# Designing a minibinder against a Clp R domain-containing protein

## The starting design and how it sits

The target is a Clp R domain-containing protein from an Acidimicrobiia bacterium, possibly just one domain of it, and the binder is a 78-residue minibinder.

Target sequence: MSSLVQRLLAQAETKRHGGVVSRVHILVGILANVSPGALQRQFGQAAAGSPLAGAELVFHLVADPQSPDALAVRVMEVDPAA

Starting design: MSEEEELEVLGLSEEEYFELVKRILRELERSIEEAKRLGKKIPKVRFELIIMKSRFSEEIIKYVKKRLGDKVEVVVVE

Computed backbone of the complex, before any changes:
């Protein structure tokens, strides 16, 4: 489990306001050199047994090398269960 | 050796950018297919692909709608 995934989990937990989470929104810049598929698998493994388990991952991919977010990998927000 | 690494230094033409977006789309296709095979073992996934406007933007949108349908949404920015 990478330090990146642990950071993303901590960010998601910081944004959780109690209860089960339905979605985690993750921003990934094109220059970050990070595979969304690898994050999906690693996040799922690391979140097992927590309120984040079972959440859908919504990746917001910034395919603009000039963007201020071109190097970013971070949790933007989490959505509570309905 | 990656062509994308070389092009980052030089800036990108619209054709070079289109090739980059196509590589991203192939990776997304693989991720979606793997999620279907793995089912409940892996989180459900969706993508919002944010691309720069170019003469290829409409072609990218059509490709995504046809092949990646309900898993990928394209947003074009200036």
């Amino acid at each position: 489990m990478s330090s990146l995934v642990q950071r993303l989990l901590a960010q998601a937990e910081t944004k959780r306001h109690g209860g089960v989470v339905s979605r985690v929104h993750i921003l990934v810049g094109i220059l970050a050199n990070v595979s969304p598929g690898a994050l999906q698998r690693q996040f799922g493994q690391a979140a097992a047994g927590s309120p984040l388990a079972g959440a859908e991952l919504v990746f917001h991919l910034v395919a603009d090398p000039q963007s201020p977010d071109a190097l970013a990998v971070r949790v933007m927000e989490v959505d509570p269960a309905a | 050796m990656s062509e994308e690494e070389e092009l980052e230094v030089l800036g990108l033409s619209e054709e070079e950018y289109f090739e980059l977006v196509k590589r991203i789309l192939r990776e997304l296709e693989r991720s979606i297919e793997e999620a279907k095979r793995l089912g409940k073992k892996i989180p459900k996934v969706r993508f919002e692909l944010i691309i720069m406007k170019s003469r290829f933007s409409e072609e990218i949108i059509k490709y995504v709608k046809k092949r990646l349908g309900d898993k990928v949404e394209v947003v074009v920015v200036e």

All structures and effects here are computational, with each outcome decided by a prediction of the complex rather than by an experiment.

The binder's first strand, with the loop leading into it, pairs through backbone hydrogen bonds with the target's strand from Leu57 to Ala63. The binder's second helix lies alongside, meeting the target's Ile30, Ser35, Arg41 and Leu61. Each mutant is made from the parent, meaning the best design so far, and is compared with it.

## The paired strand and its approach loop

F47H changes a binder strand residue whose ring rests against the target's Pro36, Phe59 and Leu61. Predicted binding is greatly reduced. The mutant cannot be placed on the target with confidence, so its contacts are unknown. Histidine is smaller and more polar than phenylalanine, and is probably a poor partner for this hydrophobic patch.

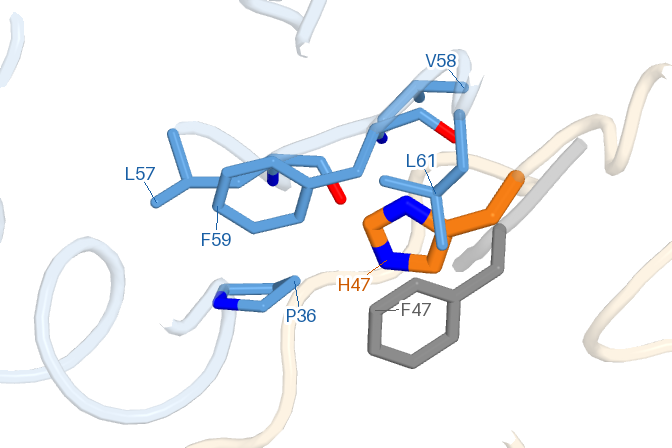
F47H, with the mutant laid onto the parent's pose near Pro36, Phe59 and Leu61; in the close-ups the old side chain is gray, the new one orange and the target's residues blue. Throughout, dashed lines are the polar contacts of just the one model drawn; some don't hold up in repeat predictions, and the text doesn't count them.

In the binder loop before that strand, I42L replaces an isoleucine lying against the target's Gln40. Predicted binding is essentially unchanged. Leucine keeps that contact and also reaches the target's Arg41, suggesting that either hydrophobic shape fits. The parent keeps Ile42.

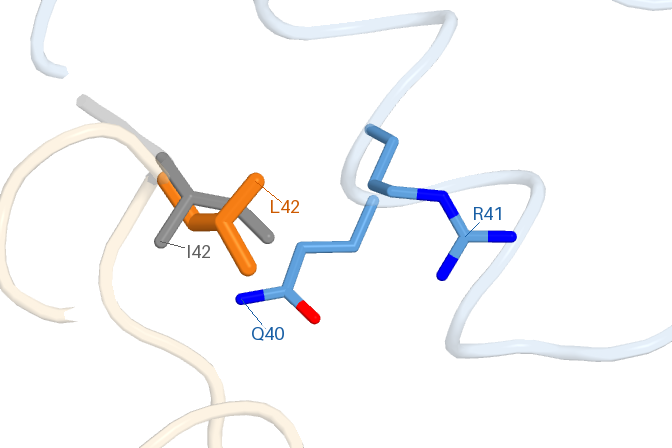
I42L beside the target's Gln40 and Arg41.

## The second helix and the N-terminal region

Glu27, on the binder's second helix, hydrogen-bonds to the target's Ser35, and E27Y puts a tyrosine there. The mutant comes out far behind in the prediction. Tyrosine still bonds to Ser35 and adds packing with the target's Ser35 and Pro36, so the contacts alone do not explain the drop. The ring may be too bulky, or the negative charge may matter.

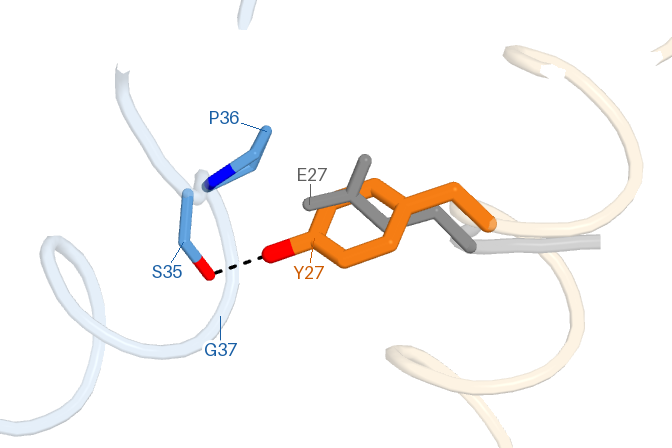
E27Y with the target's Ser35, Pro36 and Gly37.

L12I alters the loop after the binder's first helix, where Leu12 just grazes the target's Pro65. The prediction shows no real difference. Isoleucine has no lasting contact with the target, so the original touch seems to contribute little.

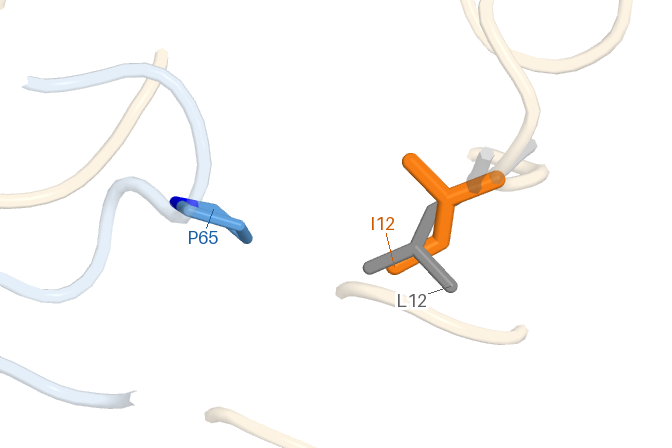
L12I near the target's Pro65.

A35E adds a charge to the binder's second helix, where Ala35 only brushes the target's Gln40. It is predicted to improve binding, and the mutant becomes the parent. Glutamate touches Gln40 just as lightly, so no new contact accounts for the gain. A favorable charge near the target's Arg41 or the binder's own lysines is one possible reason.

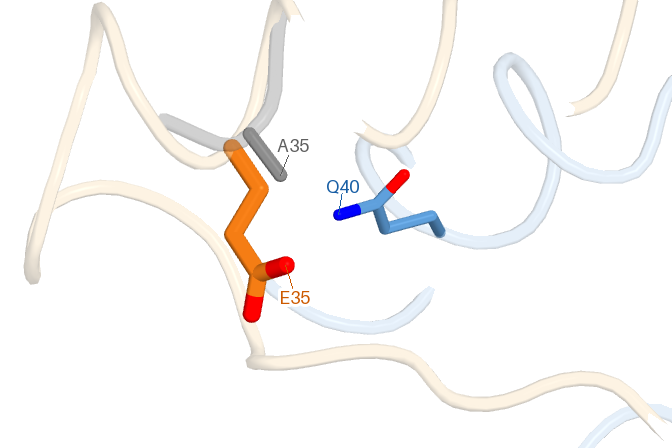
A35E next to the target's Gln40.

E3R reverses a charge on the binder's first helix, at a glutamate that makes no consistent contact with the target. Predicted binding stays about level. Arginine makes none either, and the position is probably too remote for its charge to count.

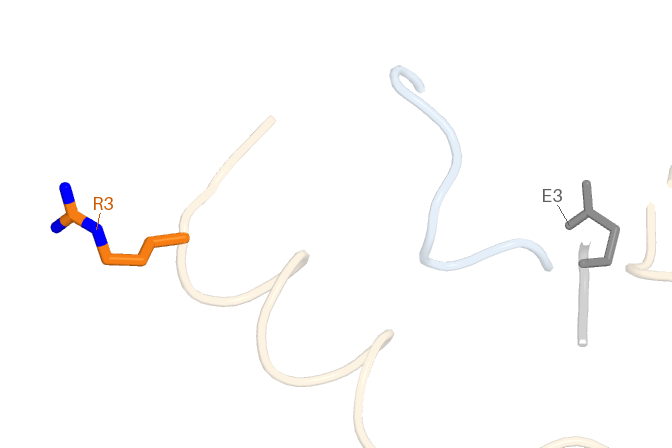
E3R, with the parent laid onto the mutant's pose and no target residue close enough to draw.

Further along that helix, L10T replaces a leucine that skims the target's Gln66. Mutant and parent are roughly even in the prediction. Threonine keeps the same faint contact, which suggests that a large hydrophobic side chain is not needed here.

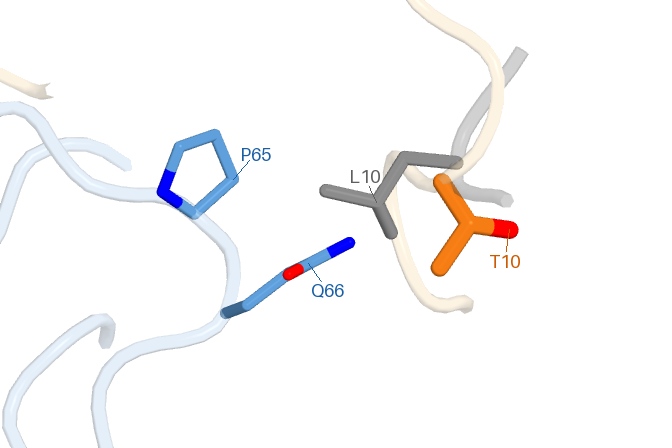
L10T near the target's Pro65 and Gln66.

L20K changes a leucine on the binder's second helix that nestles against the target's Ile30. This mutation is predicted to impair binding. Lysine still reaches Ile30, but the interface shifts: the binder's Leu12 and Tyr17 settle against the target's Pro65, Tyr17 also meets Ile30, and the binder's Phe47 loses the target's Pro36. The added contacts apparently do not make up for putting a charge on a hydrophobic surface.

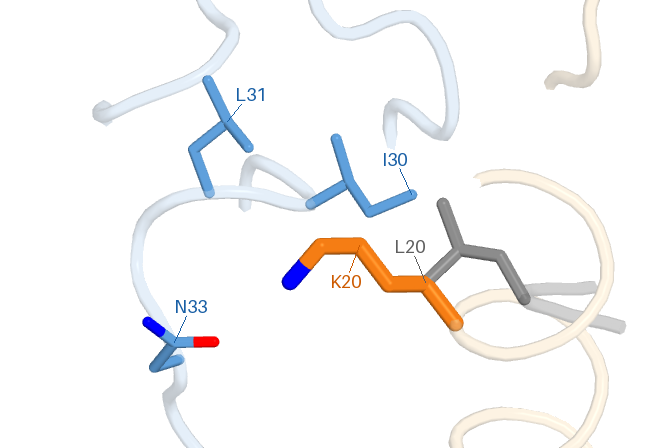
L20K with the target's Ile30, Leu31 and Asn33.

Back on the binder's first helix, L7Q swaps a leucine in marginal contact with the target's Gln66 for a polar residue. Predicted binding hardly moves. Glutamine has no persistent contact with the target, consistent with this helix being peripheral.

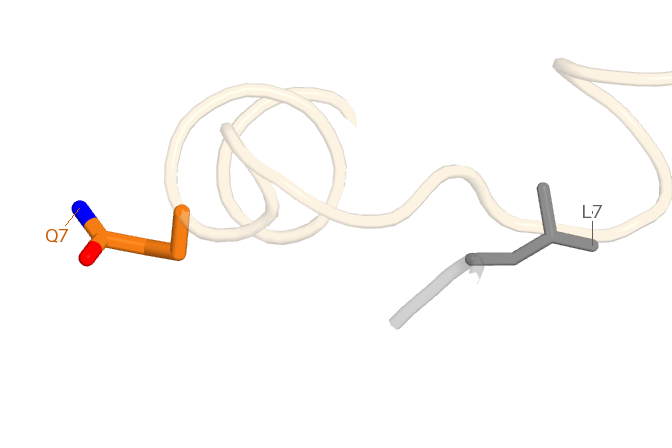
L7Q, with the parent laid onto the mutant's pose and no target residue near enough to show.

## Along the paired strand

I51W enlarges a residue on the binder's strand that makes only glancing contact with the target's Ala63. The mutant falls far behind in the prediction, and no reliable bound arrangement emerges. Ile51 lies just past the pairing residue Ile50, so tryptophan may crowd the target's adjoining loop or disturb the binder's own packing. A position with little contact does not necessarily have room to spare.

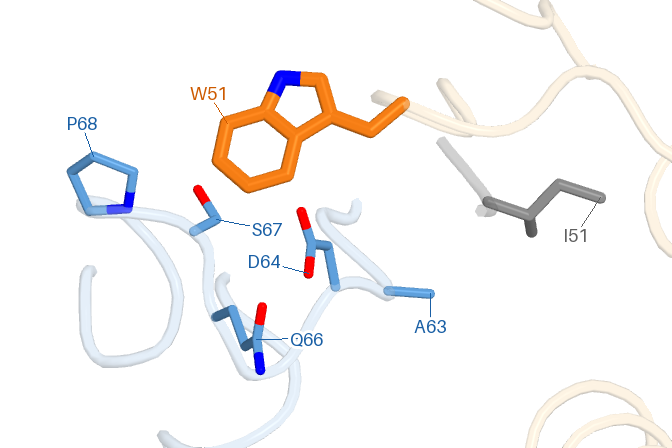
I51W, with the mutant laid onto the parent's pose beside the target's Ala63, Asp64, Gln66, Ser67 and Pro68.

R46L removes a binder arginine that lies against the target's Glu56 and forms a salt bridge with it, while its backbone pairs with the target's Leu57 and Phe59. Predicted binding is reduced. Leucine preserves the backbone bonds and contacts the target's Glu56 and Val58, but cannot form the salt bridge. That charge pair seems worth more than the added hydrophobic contact, even though the arginine starts out close to the target's like-charged Arg23.

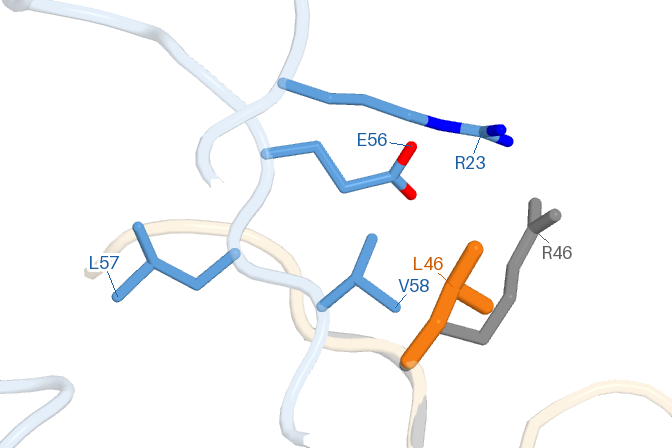
R46L among the target's Arg23, Glu56, Leu57 and Val58.

I42Q returns to the binder's approach loop, where Ile42 in this parent only lightly touches the target's Gln40 and Arg41. The mutation is predicted to weaken binding. Glutamine makes the same light contacts, so they offer no explanation. Since leucine is tolerated, a hydrophobic side chain may help hold the loop against the rest of the binder.

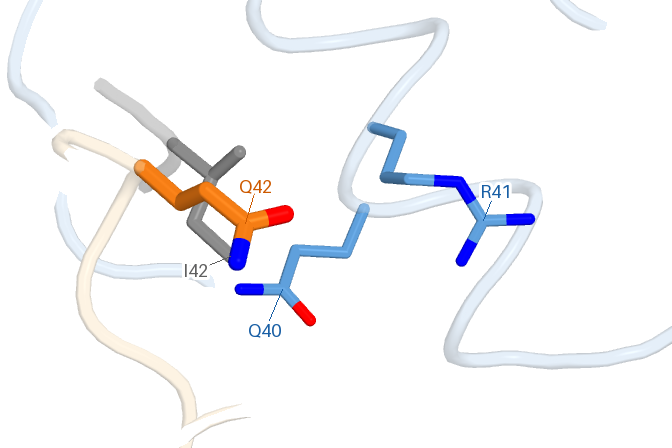
I42Q beside the target's Gln40 and Arg41.

## The helical faces and their surroundings

L20Q puts a neutral polar residue in place of the binder leucine that covers the target's Ile30. It comes out behind in the prediction. Glutamine still contacts Ile30, as lysine does. With both unfavorable, the likely problem is lost hydrophobic character and not charge alone.

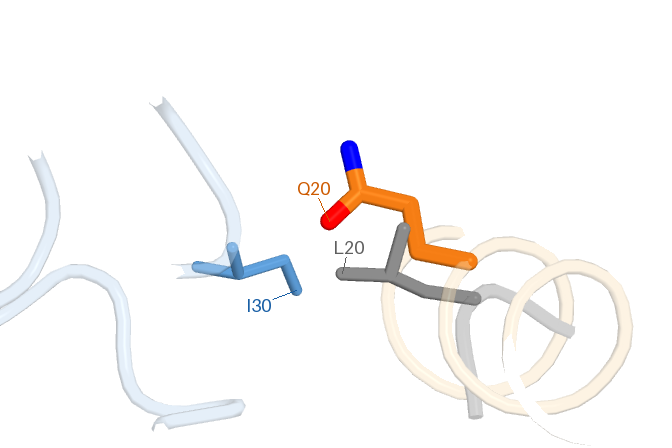
L20Q against the target's Ile30.

L10A trims the binder leucine at the fringe of the target's Gln66. There is no appreciable effect on predicted binding. Alanine loses the contact, supporting the inference from threonine that this side chain adds little.

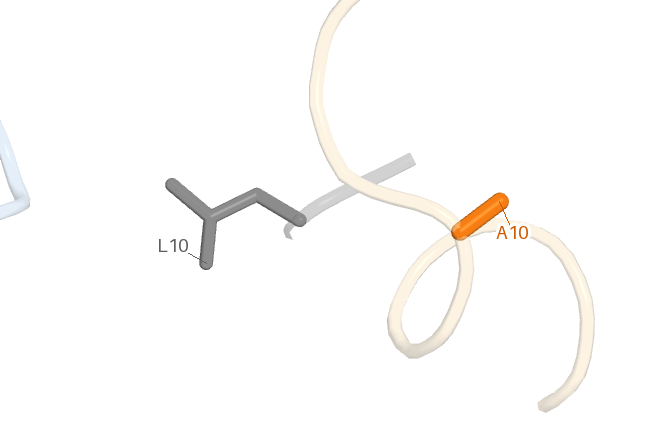
L10A, with the parent laid onto the mutant's pose and no target residue within drawing range.

S31I replaces a small polar residue on the binder's second helix that scarcely reaches the target's Gly37. The mutant comes out ahead in the prediction and becomes the parent, carrying A35E with it. Isoleucine sits against the target's Pro36 and Gly37, while the binder's Phe47 gives up its contact with Pro36. Glycine has no side chain and proline offers a nonpolar ring, so isoleucine probably fills a space that serine leaves open.

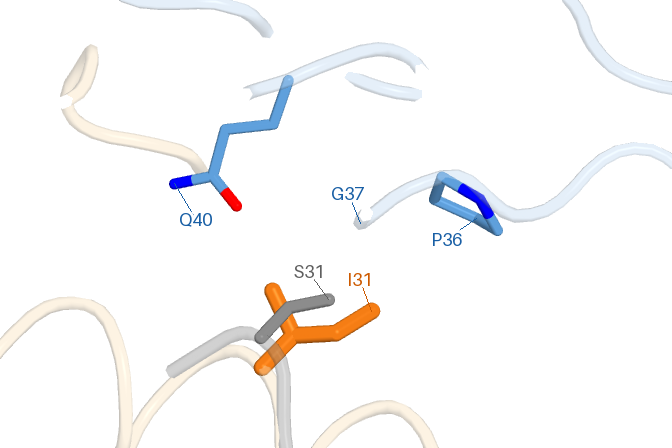
S31I with the target's Pro36, Gly37 and Gln40.

About a turn further along, E34P replaces the binder glutamate that forms a salt bridge with the target's Arg41. Predicted binding drops sharply. Proline makes no stable contact with the target, and the binder's Pro43 loses both its backbone hydrogen bond to the target's Gln40 and its packing with the target's Gly44 and Leu57. Proline cannot donate a helical backbone hydrogen bond, so it probably distorts the helix and displaces the following loop.

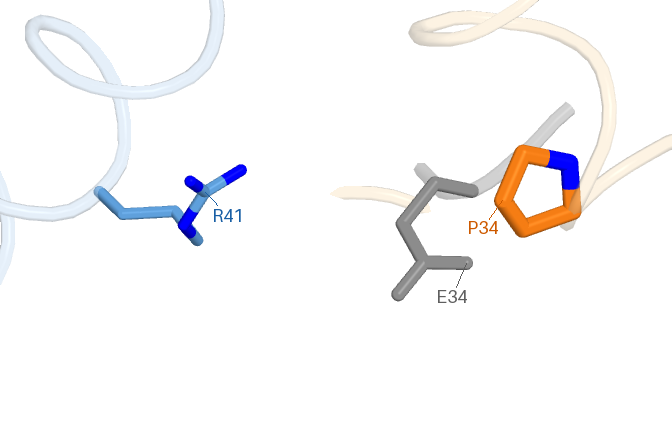
E34P near the target's Arg41.

E4K reverses the charge of a glutamate on the binder's first helix that stays clear of the target. Predicted binding is much the same. Lysine also stays clear, and, as at position 3, the sign of the charge appears unimportant.

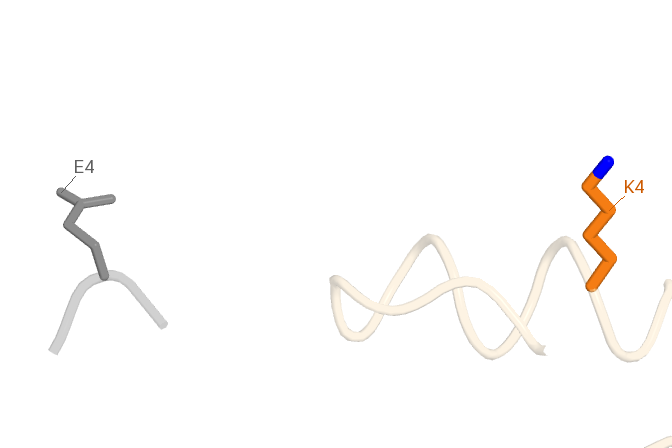
E4K, with the parent laid onto the mutant's pose and no target residue close enough to appear.

I42L is now made in the parent carrying S31I+A35E, where the binder's Ile42 rests against the target's Gln40. Again the prediction is about even. Leucine contacts the target's Gln40 and Arg41, the binder's Phe47 regains the target's Pro36, and the salt bridge from the binder's Glu34 to Arg41 disappears. These changes may offset one another, or each may be minor.

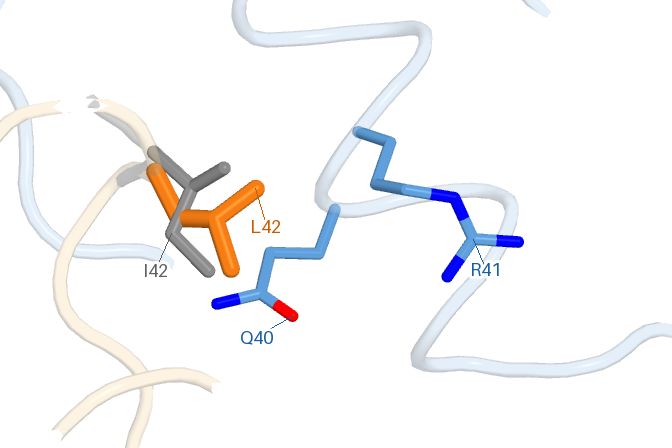
I42L in the S31I+A35E parent, beside the target's Gln40 and Arg41.

I61K places a charge on the binder's third helix, where Ile61 has no regular contact with the target. Predicted binding is effectively unchanged. Lysine does not engage the target either, though the bridge between the binder's Glu34 and the target's Arg41 is again absent. Losing it at no evident cost suggests that E34P does its damage mainly through the backbone.

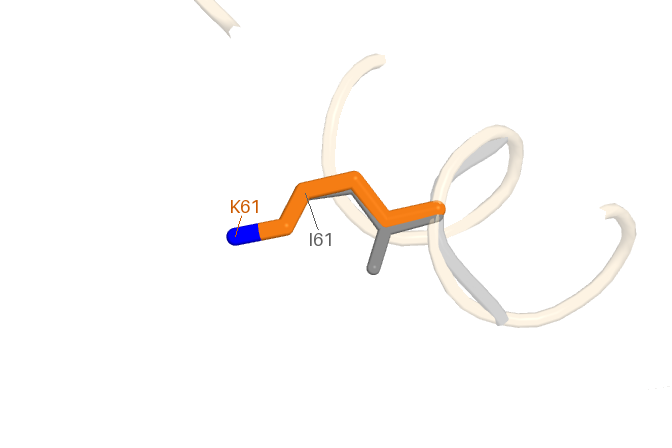
I61K, with no target residue close enough to draw.

## The resulting design

The best design carries S31I+A35E. Its interface is modelled with confidence, and its predicted binding is greatly improved over the start.

Final design: MSEEEELEVLGLSEEEYFELVKRILRELERIIEEEKRLGKKIPKVRFELIIMKSRFSEEIIKYVKKRLGDKVEVVVVE

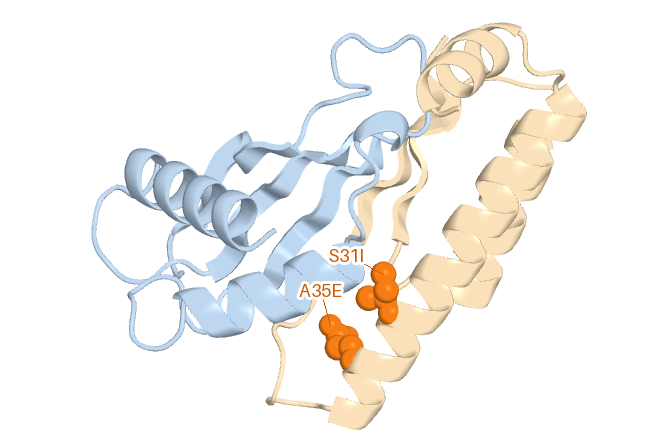
The whole final complex, with the target pale blue, the binder pale orange and the side chains changed by S31I+A35E as orange spheres.

## What the target wants

The predictions favor a binder that pairs its backbone, at positions 44, 46, 48 and 50, with the target's strand from Leu57 to Ala63. On the binder's strand they favor a large hydrophobic residue at 47 against the target's Phe59 and Leu61, and arginine at 46 opposite the target's Glu56. The loop leading in prefers isoleucine or leucine at 42.

On the binder's second helix, they favor leucine at 20 over the target's Ile30, glutamate at 27 by the target's Ser35, and isoleucine at 31 over the target's Pro36 and Gly37. Glutamate at 35 is favored too, for reasons that remain unclear. Binder positions 3, 4, 7, 10, 12 and 61 tolerate the mutations tried, with no predicted gain.

The changes to avoid, by these predictions, are polar residues at binder positions 20, 42 and 47, bulky aromatics at 27 and 51, loss of the positive charge at 46, and proline within the helix at 34.